Q: The target is a bacterial tetratricopeptide repeat protein.

Target sequence: MELNDLVYKKIVKLSEQGDELADNFKHDKAILKYEQALNLLPKPIYNWEAATWLFTALGDVYYLNDKYETSLNYFLEAEKCPDGLDNPFIYVRIGECFYELNNFKQAQDYLIRAYMLDGEEVFSDADPKYLNYIKALI

Starting binder: DDDDDDDDEELRELLEELRSLPSSVSFSFLFRLVRSSPAFRRDRGDDDDASSSSSSAGGAASRRRRRIFRLLLRASLERALR

Computed backbone of the complex, before any changes:
Amino acid sequence: MELNDLVYKKIVKLSEQGDELADNFKHDKAILKYEQALNLLPKPIYNWEAATWLFTALGDVYYLNDKYETSLNYFLEAEKCPDGLDNPFIYVRIGECFYELNNFKQAQDYLIRAYMLDGEEVFSDADPKYLNYIKALI
Amino acid sequence: DDDDDDDDEELRELLEELRSLPSSVSFSFLFRLVRSSPAFRRDRGDDDDASSSSSSAGGAASRRRRRIFRLLLRASLERALR
């Protein structure tokens, strides 16, 4: 089922505004824009691949703001949506969030899965401790 | 072209490339494409000792990679809404 064209344009515009705000370190305002975009998707939102990417954007902003529990929840929502499965970026971020929350069993699982999908490069934008952690295990 | 910086020409080219690919192309393929792009790689591009690199650093290279990733997410969103 396709979106109404007006709704489509609003979602894209809000996402673009969120990106610009996040680029300028205005995390709280960026979050509001992404949430507004997400709220425009018809329910059930899990049927929309667009929800995957909006959840991922939200997870990433919270991650950059060191809010790991909230970040984790958003990345786990993204994983449930279309194309969230087998996504190395989503997996590495979930693993990093679990690591920061001291859930090392889950951290190990997700970080290793990200590594198996994409190698060391998916870790290149994160603290090196995460890659070092799993290299000791594999 | 650009509203902010001349440095954004590479990002604009990357976005156009992402938009042009068939909708059947997976996110994982797009992500690999992004990471191999000139816009994403370091200036020299061959610094292999940087596996422990920069990700916690707040420098210009780290900021640029985050911008590129957000462009990937937005392009993926646009493709998903079609």

All structures and binding outcomes here are computed predictions, not measurements.

What does R70V/R74N do? In binder helix 4, R70 lies against target D19 and A22 and forms a salt bridge with D23, while R74 touches target S15 and E16 and bridges to D19.

A: This variant is expected to reduce affinity sharply, so the starting binder remains the working design. It has no reliable bound model. Both replacements remove a long, positive side chain from an acidic patch, which probably explains the loss, though their effects cannot be separated.

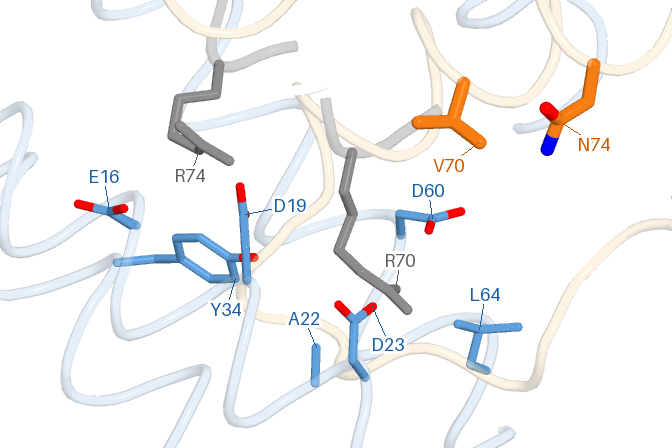
R70V/R74N is overlaid on the earlier pose near target E16, D19, A22 and D23, with old side chains gray, new ones orange and target residues blue. Dashes in these pictures mark polar contacts in a single prediction; the text goes by what most predictions agree on, which may be fewer bonds.

Q: What about R74K alone, at the arginine that pairs with target D19?

A: It is expected to reduce affinity greatly, and the binder cannot be placed with confidence. Lysine keeps the charge, so the site may need arginine's longer reach or its flat guanidinium group, which can donate several hydrogen bonds.

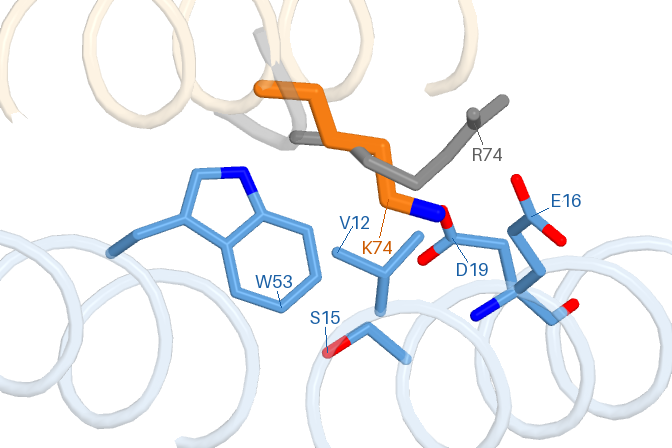
R74K is shown beside target S15, E16 and D19.

Q: R74E/E78K reverses that charge and the charge of E78, which rests on target V12 a helical turn along. What follows?

A: A large reduction in affinity is expected, with no trustworthy picture of the contacts. Glutamate at 74 would plausibly repel target E16 and D19. The lysine's own effect is unknown.

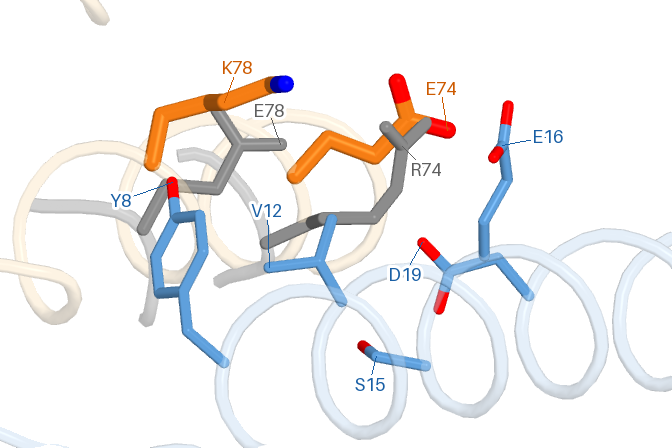
R74E/E78K is overlaid on the earlier pose near target V12, E16 and D19.

Q: In helix 2, binder R32 bridges to target D118 and hydrogen-bonds to the L117 backbone. In helix 4, L77 nestles against target I11, A50 and L54. How does R32E/L77E fare?

A: The pair is expected to reduce affinity severely, and its placement is uncertain. Either replacement could be responsible, since one turns an acid toward an acid and the other puts a charge into a hydrophobic patch.

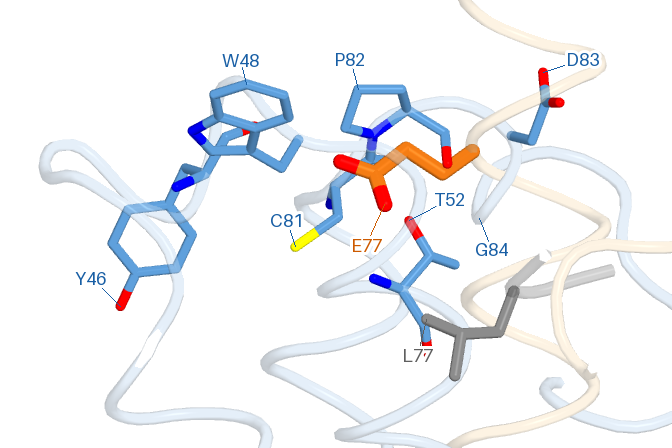
L77E is overlaid on the earlier pose, with target W48, T52 and D83 among the residues drawn.

Q: And F31I/R70Y? Binder F31, in helix 2, meets target P88, F89 and V122, while R70 pairs with target D23.

A: Expected affinity is much reduced, and no dependable complex emerges. Tyrosine cannot make the salt bridge, and branched isoleucine may cover the nonpolar surface less well than a ring.

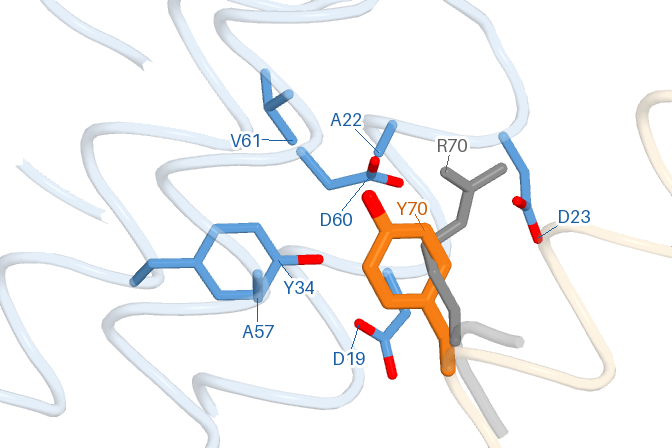
R70Y is shown with target D19, A22 and D23.

Q: S55K changes a binder loop residue with no lasting target contact. What is predicted?

A: It is expected to reduce affinity, and the bound arrangement becomes uncertain. The contacts do not explain why.

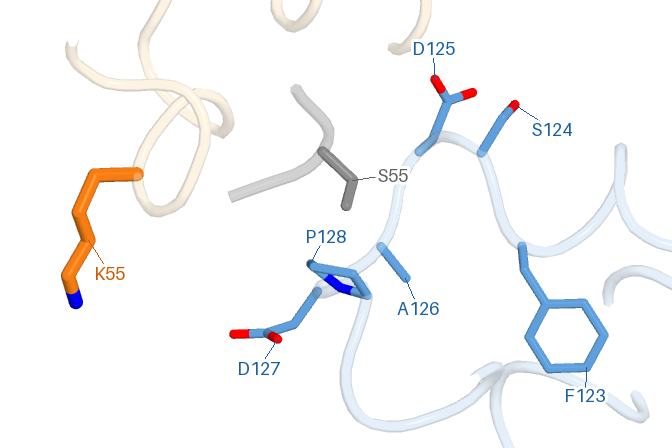
S55K is overlaid on the earlier pose near target S124, D125 and D127.

Q: D1N changes the binder's first residue, also in a loop with no lasting target contact. What happens?

A: This replacement is expected to enhance affinity, and it enters the working design. N1 makes no steady contact either, and binder R32 loses its hydrogen bond to the target L117 backbone. Less negative charge might suit an acidic target, but no contact accounts for the gain.

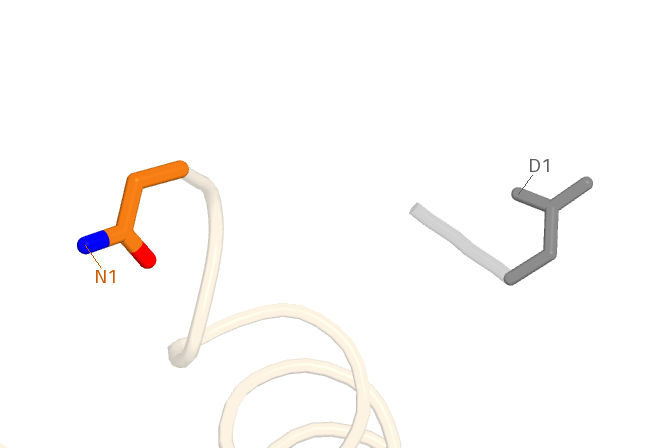
D1N is shown with the old binder overlaid on the new pose and no target residue close enough to draw.

Q: What of A50L/R63S? Binder A50, in helix 3, has no regular target partner, and R63, in helix 4, leans on target F25.

A: Relative to the D1N working design, it is expected to reduce affinity. Neither new residue holds a target contact. Binder R35 gains a hydrogen bond to the target E121 backbone, while binder E78 comes close to the like-charged target E16. That repulsion and the lost packing against F25 may both contribute.

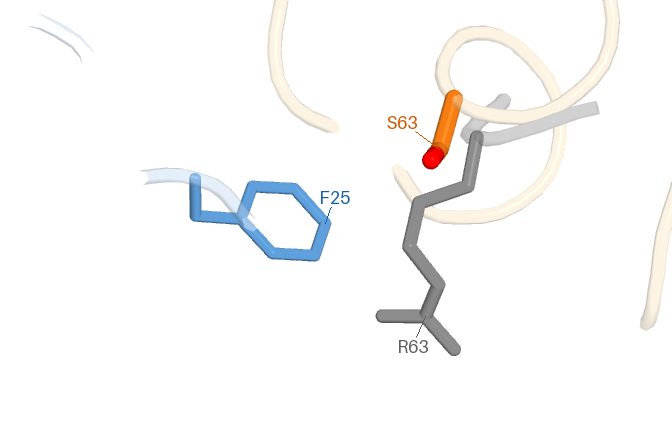
R63S is shown beside target F25.

Q: F31M/R35L alters helix 2, where F31 now touches target F89 and V122, and R35 bridges to target D118 and lies along E121. What is the result?

A: A steep reduction in affinity is expected, without a credible bound structure. Leucine cannot pair with the target's acids, and flexible methionine may be a poor substitute for a flat ring.

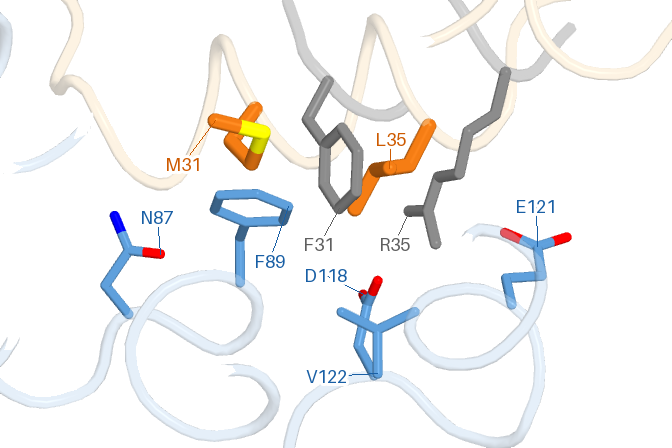
F31M/R35L is shown with target F89, D118, E121 and V122.

Q: How about F31Y/R66E, changing that same phenylalanine and the helix 4 arginine that touches target L64?

A: Together they are expected to enhance affinity, and both join D1N in the working design. Y31 only grazes target F89, D118, E121 and V122, and E66 still rests on target L64. Binder R35 trades its salt bridge with target D118 for a hydrogen bond to S124. Position 66 apparently does not require a positive charge, but these contacts do not clearly explain the gain, and neither replacement can be credited alone.

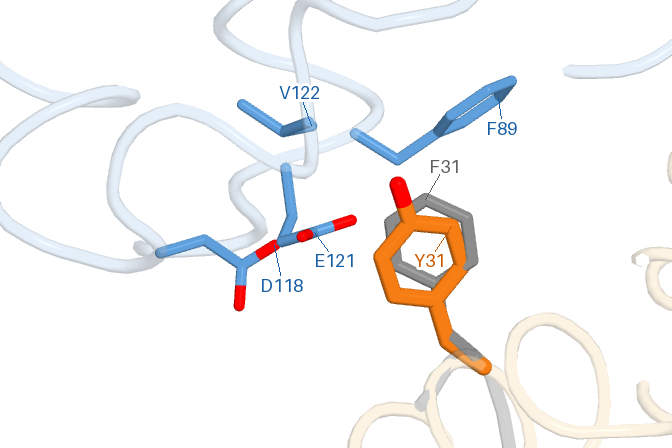
F31Y is shown among target F89, D118, E121 and V122.

Q: What does R70E do to the arginine lying across target D19, A22 and D23?

A: It is expected to reduce affinity drastically. The new contacts are unresolved, but a carboxylate here would probably exchange the salt bridge for repulsion from both target aspartates.

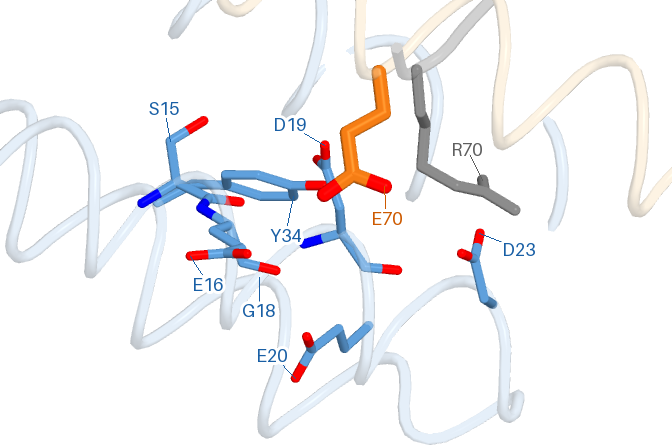
R70E is overlaid on the earlier pose near target D19, E20 and D23.

Q: In the working design, loop residue S54 has no steady target contact, and R65 in helix 4 bridges to target D125. What comes of S54V/R65L?

A: Affinity is expected to be strongly reduced, and the binder finds no convincing position. Losing the salt bridge is one possible cause. The loop replacement could matter too, given the result for neighboring S55K.

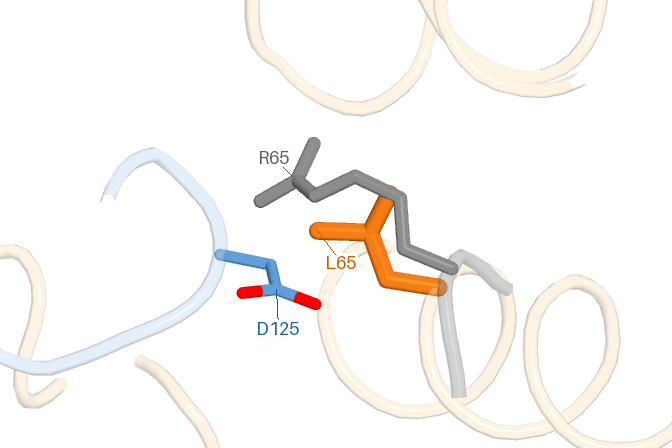
R65L is shown beside target D125.

Q: And R63M/S76W, where binder R63 touches target F25 and binder S76, also in helix 4, sits against target W53?

A: This variant is expected to reduce affinity by a wide margin, leaving no reliable contacts to inspect. Tryptophan may be too bulky for the space serine occupies, although the loss of R63 could also contribute.

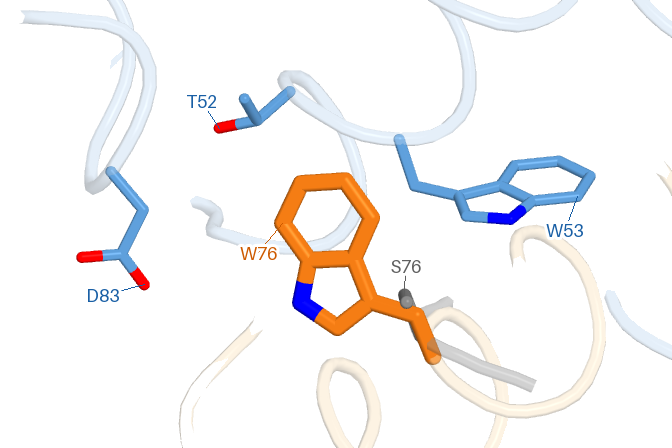
S76W is shown with target T52, W53 and D83.

Q: R32N/R70K replaces the arginines paired with target D118 and D23, respectively. How does it compare?

A: A major reduction in affinity is expected, and the binding geometry is unclear. Asparagine gives up the charge at 32. Lysine may be an inadequate stand-in at 70, as it seems to be at 74, but this pair does not isolate that effect.

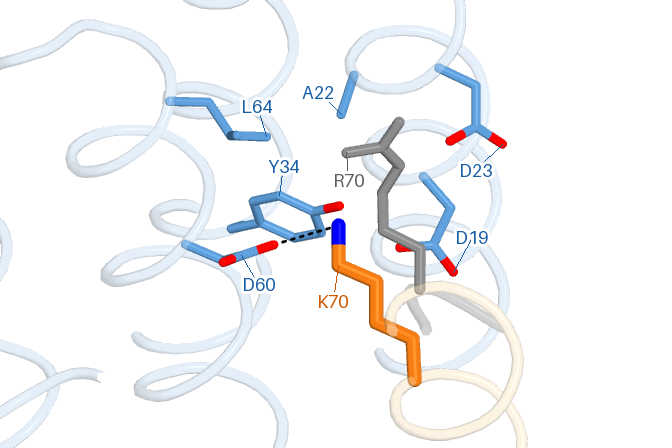
R70K is shown near target D19, A22 and D23.

Q: What about R32Q/R67N? Binder R32 bridges to target D118, and R67, in helix 4, both touches and bridges to target D23.

A: It is expected to reduce affinity substantially, with no well-defined complex. Amides can form hydrogen bonds, but they are neutral and these side chains are shorter, so the loss of one or both salt bridges is the likely cause.

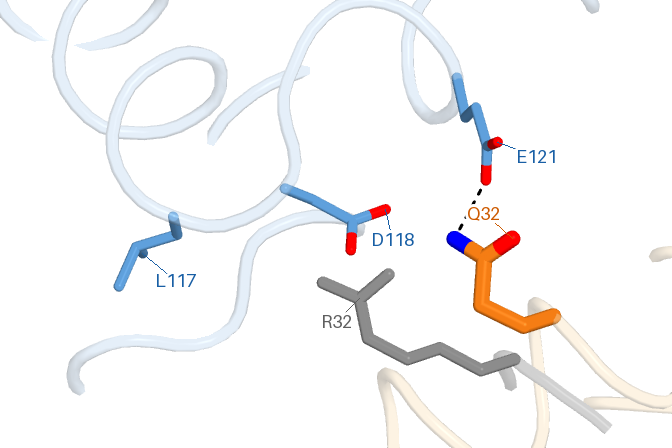
R32Q is shown with target L117, D118 and E121.

Q: In binder helix 2, F27 lies against target W53 and N87. Binder R35 now bridges to target E121 and D125 and hydrogen-bonds to S124 and the E121 backbone. What does F27L/R35M bring?

A: Expected affinity is heavily reduced, and the binder's placement is in doubt. Methionine cannot reproduce arginine's polar network, and leucine offers target W53 less surface than a ring does. Either could underlie the loss.

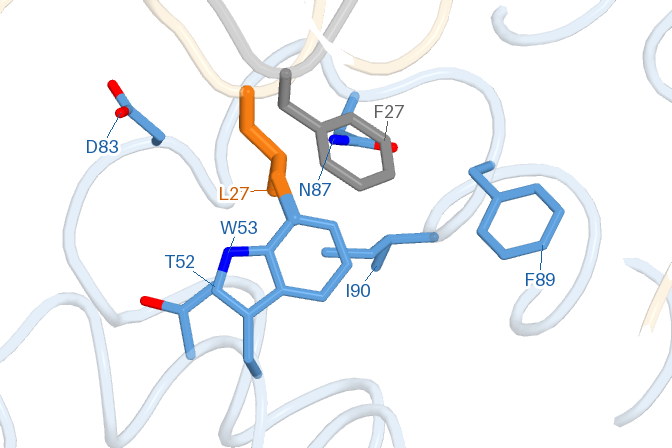
F27L is shown near target W53, N87 and F89.

Q: Binder S28, in helix 2, currently has no stable target contact, while F69, in helix 4, touches target F89 and D125. What is predicted for S28Q/F69I?

A: The variant is expected to enhance affinity and becomes the working design. Q28 reaches target P88 and hydrogen-bonds to D118 and the L117 backbone, while I69 keeps only the contact with target F89. Binder F27 now also meets target F89. Binder R35 regains its bridge to target D118 and its packing against E121, giving up the E121 salt bridge and the S124 hydrogen bond. Glutamine's longer reach is a plausible reason for the gain, though the isoleucine may share in it.

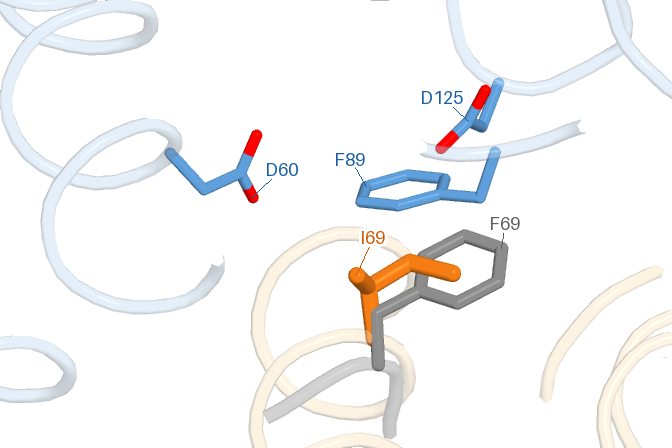
F69I is shown with target D60, F89 and D125.

Q: What does R74K do in this working design, where R74 lies along target S15, E16 and D19 and bridges to D19?

A: Again it is expected to reduce affinity greatly. K74 holds no steady target contact, and binder E78 loses touch with target V12, although binder R65 gains packing against target D125. This supports the inference that position 74 needs arginine's shape as well as its charge.

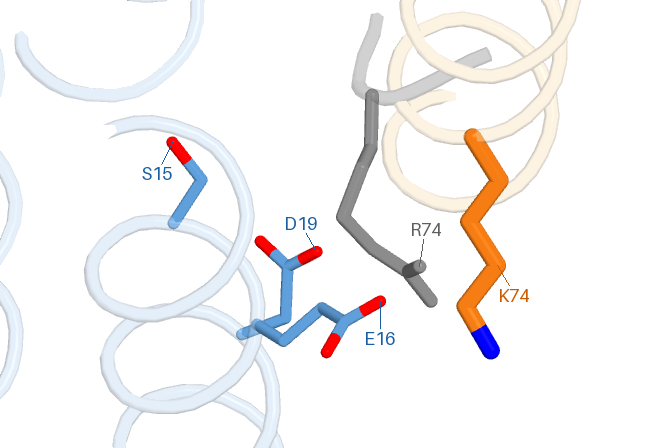
R74K is shown beside target S15, E16 and D19.

Q: And R70M, at the arginine that touches target D19 and A22 and pairs with D23?

A: It is expected to reduce affinity sharply, and no secure bound model results. Methionine is long but uncharged, so packing alone seems insufficient. Together with the other variants at 70, this suggests a preference for arginine itself.

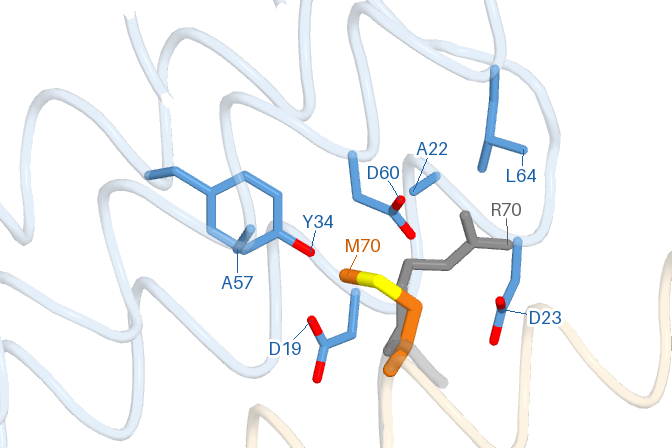
R70M is shown near target D19, A22 and D23.

Q: Which design comes out best overall?

A: It is the one carrying D1N/S28Q/F31Y/R66E/F69I. Together these replacements are expected to enhance affinity greatly over the start, and the interface is modelled with confidence.

Its sequence is: NDDDDDDDEELRELLEELRSLPSSVSFQFLYRLVRSSPAFRRDRGDDDDASSSSSSAGGAASRRRERIIRLLLRASLERALR

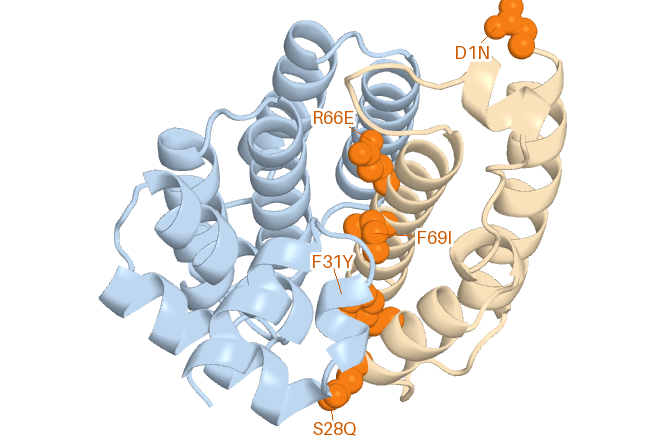
The whole final complex is shown with the target pale blue, the binder pale orange and the side chains that differ from the start as orange spheres.

Q: What does this target want from a binder?

A: The predictions favor two helices that set arginines against acidic patches and nonpolar side chains against the surface between them. On binder helix 4, the clearest preferences are R70 facing target D23 and R74 facing target D19, both supported by single replacements. Binder R67, and R32 and R35 on helix 2, add salt bridges to target D23 and D118, though the evidence for them comes from paired replacements.

For packing, the models favor rings at binder 27 and 31, against target W53, F89 and V122, and a small residue at binder 76. Glutamine at binder 28 supplies hydrogen bonds. Binder I69, L73, L77 and L81 form a hydrophobic stripe, although 73 and 81 are never varied.

The predictions argue against neutralizing or reversing the salt-bridging arginines, or assuming that lysine can replace them. More tentatively, they disfavor a charge at binder 77, bulk at 76 and replacing R63 where it meets target F25.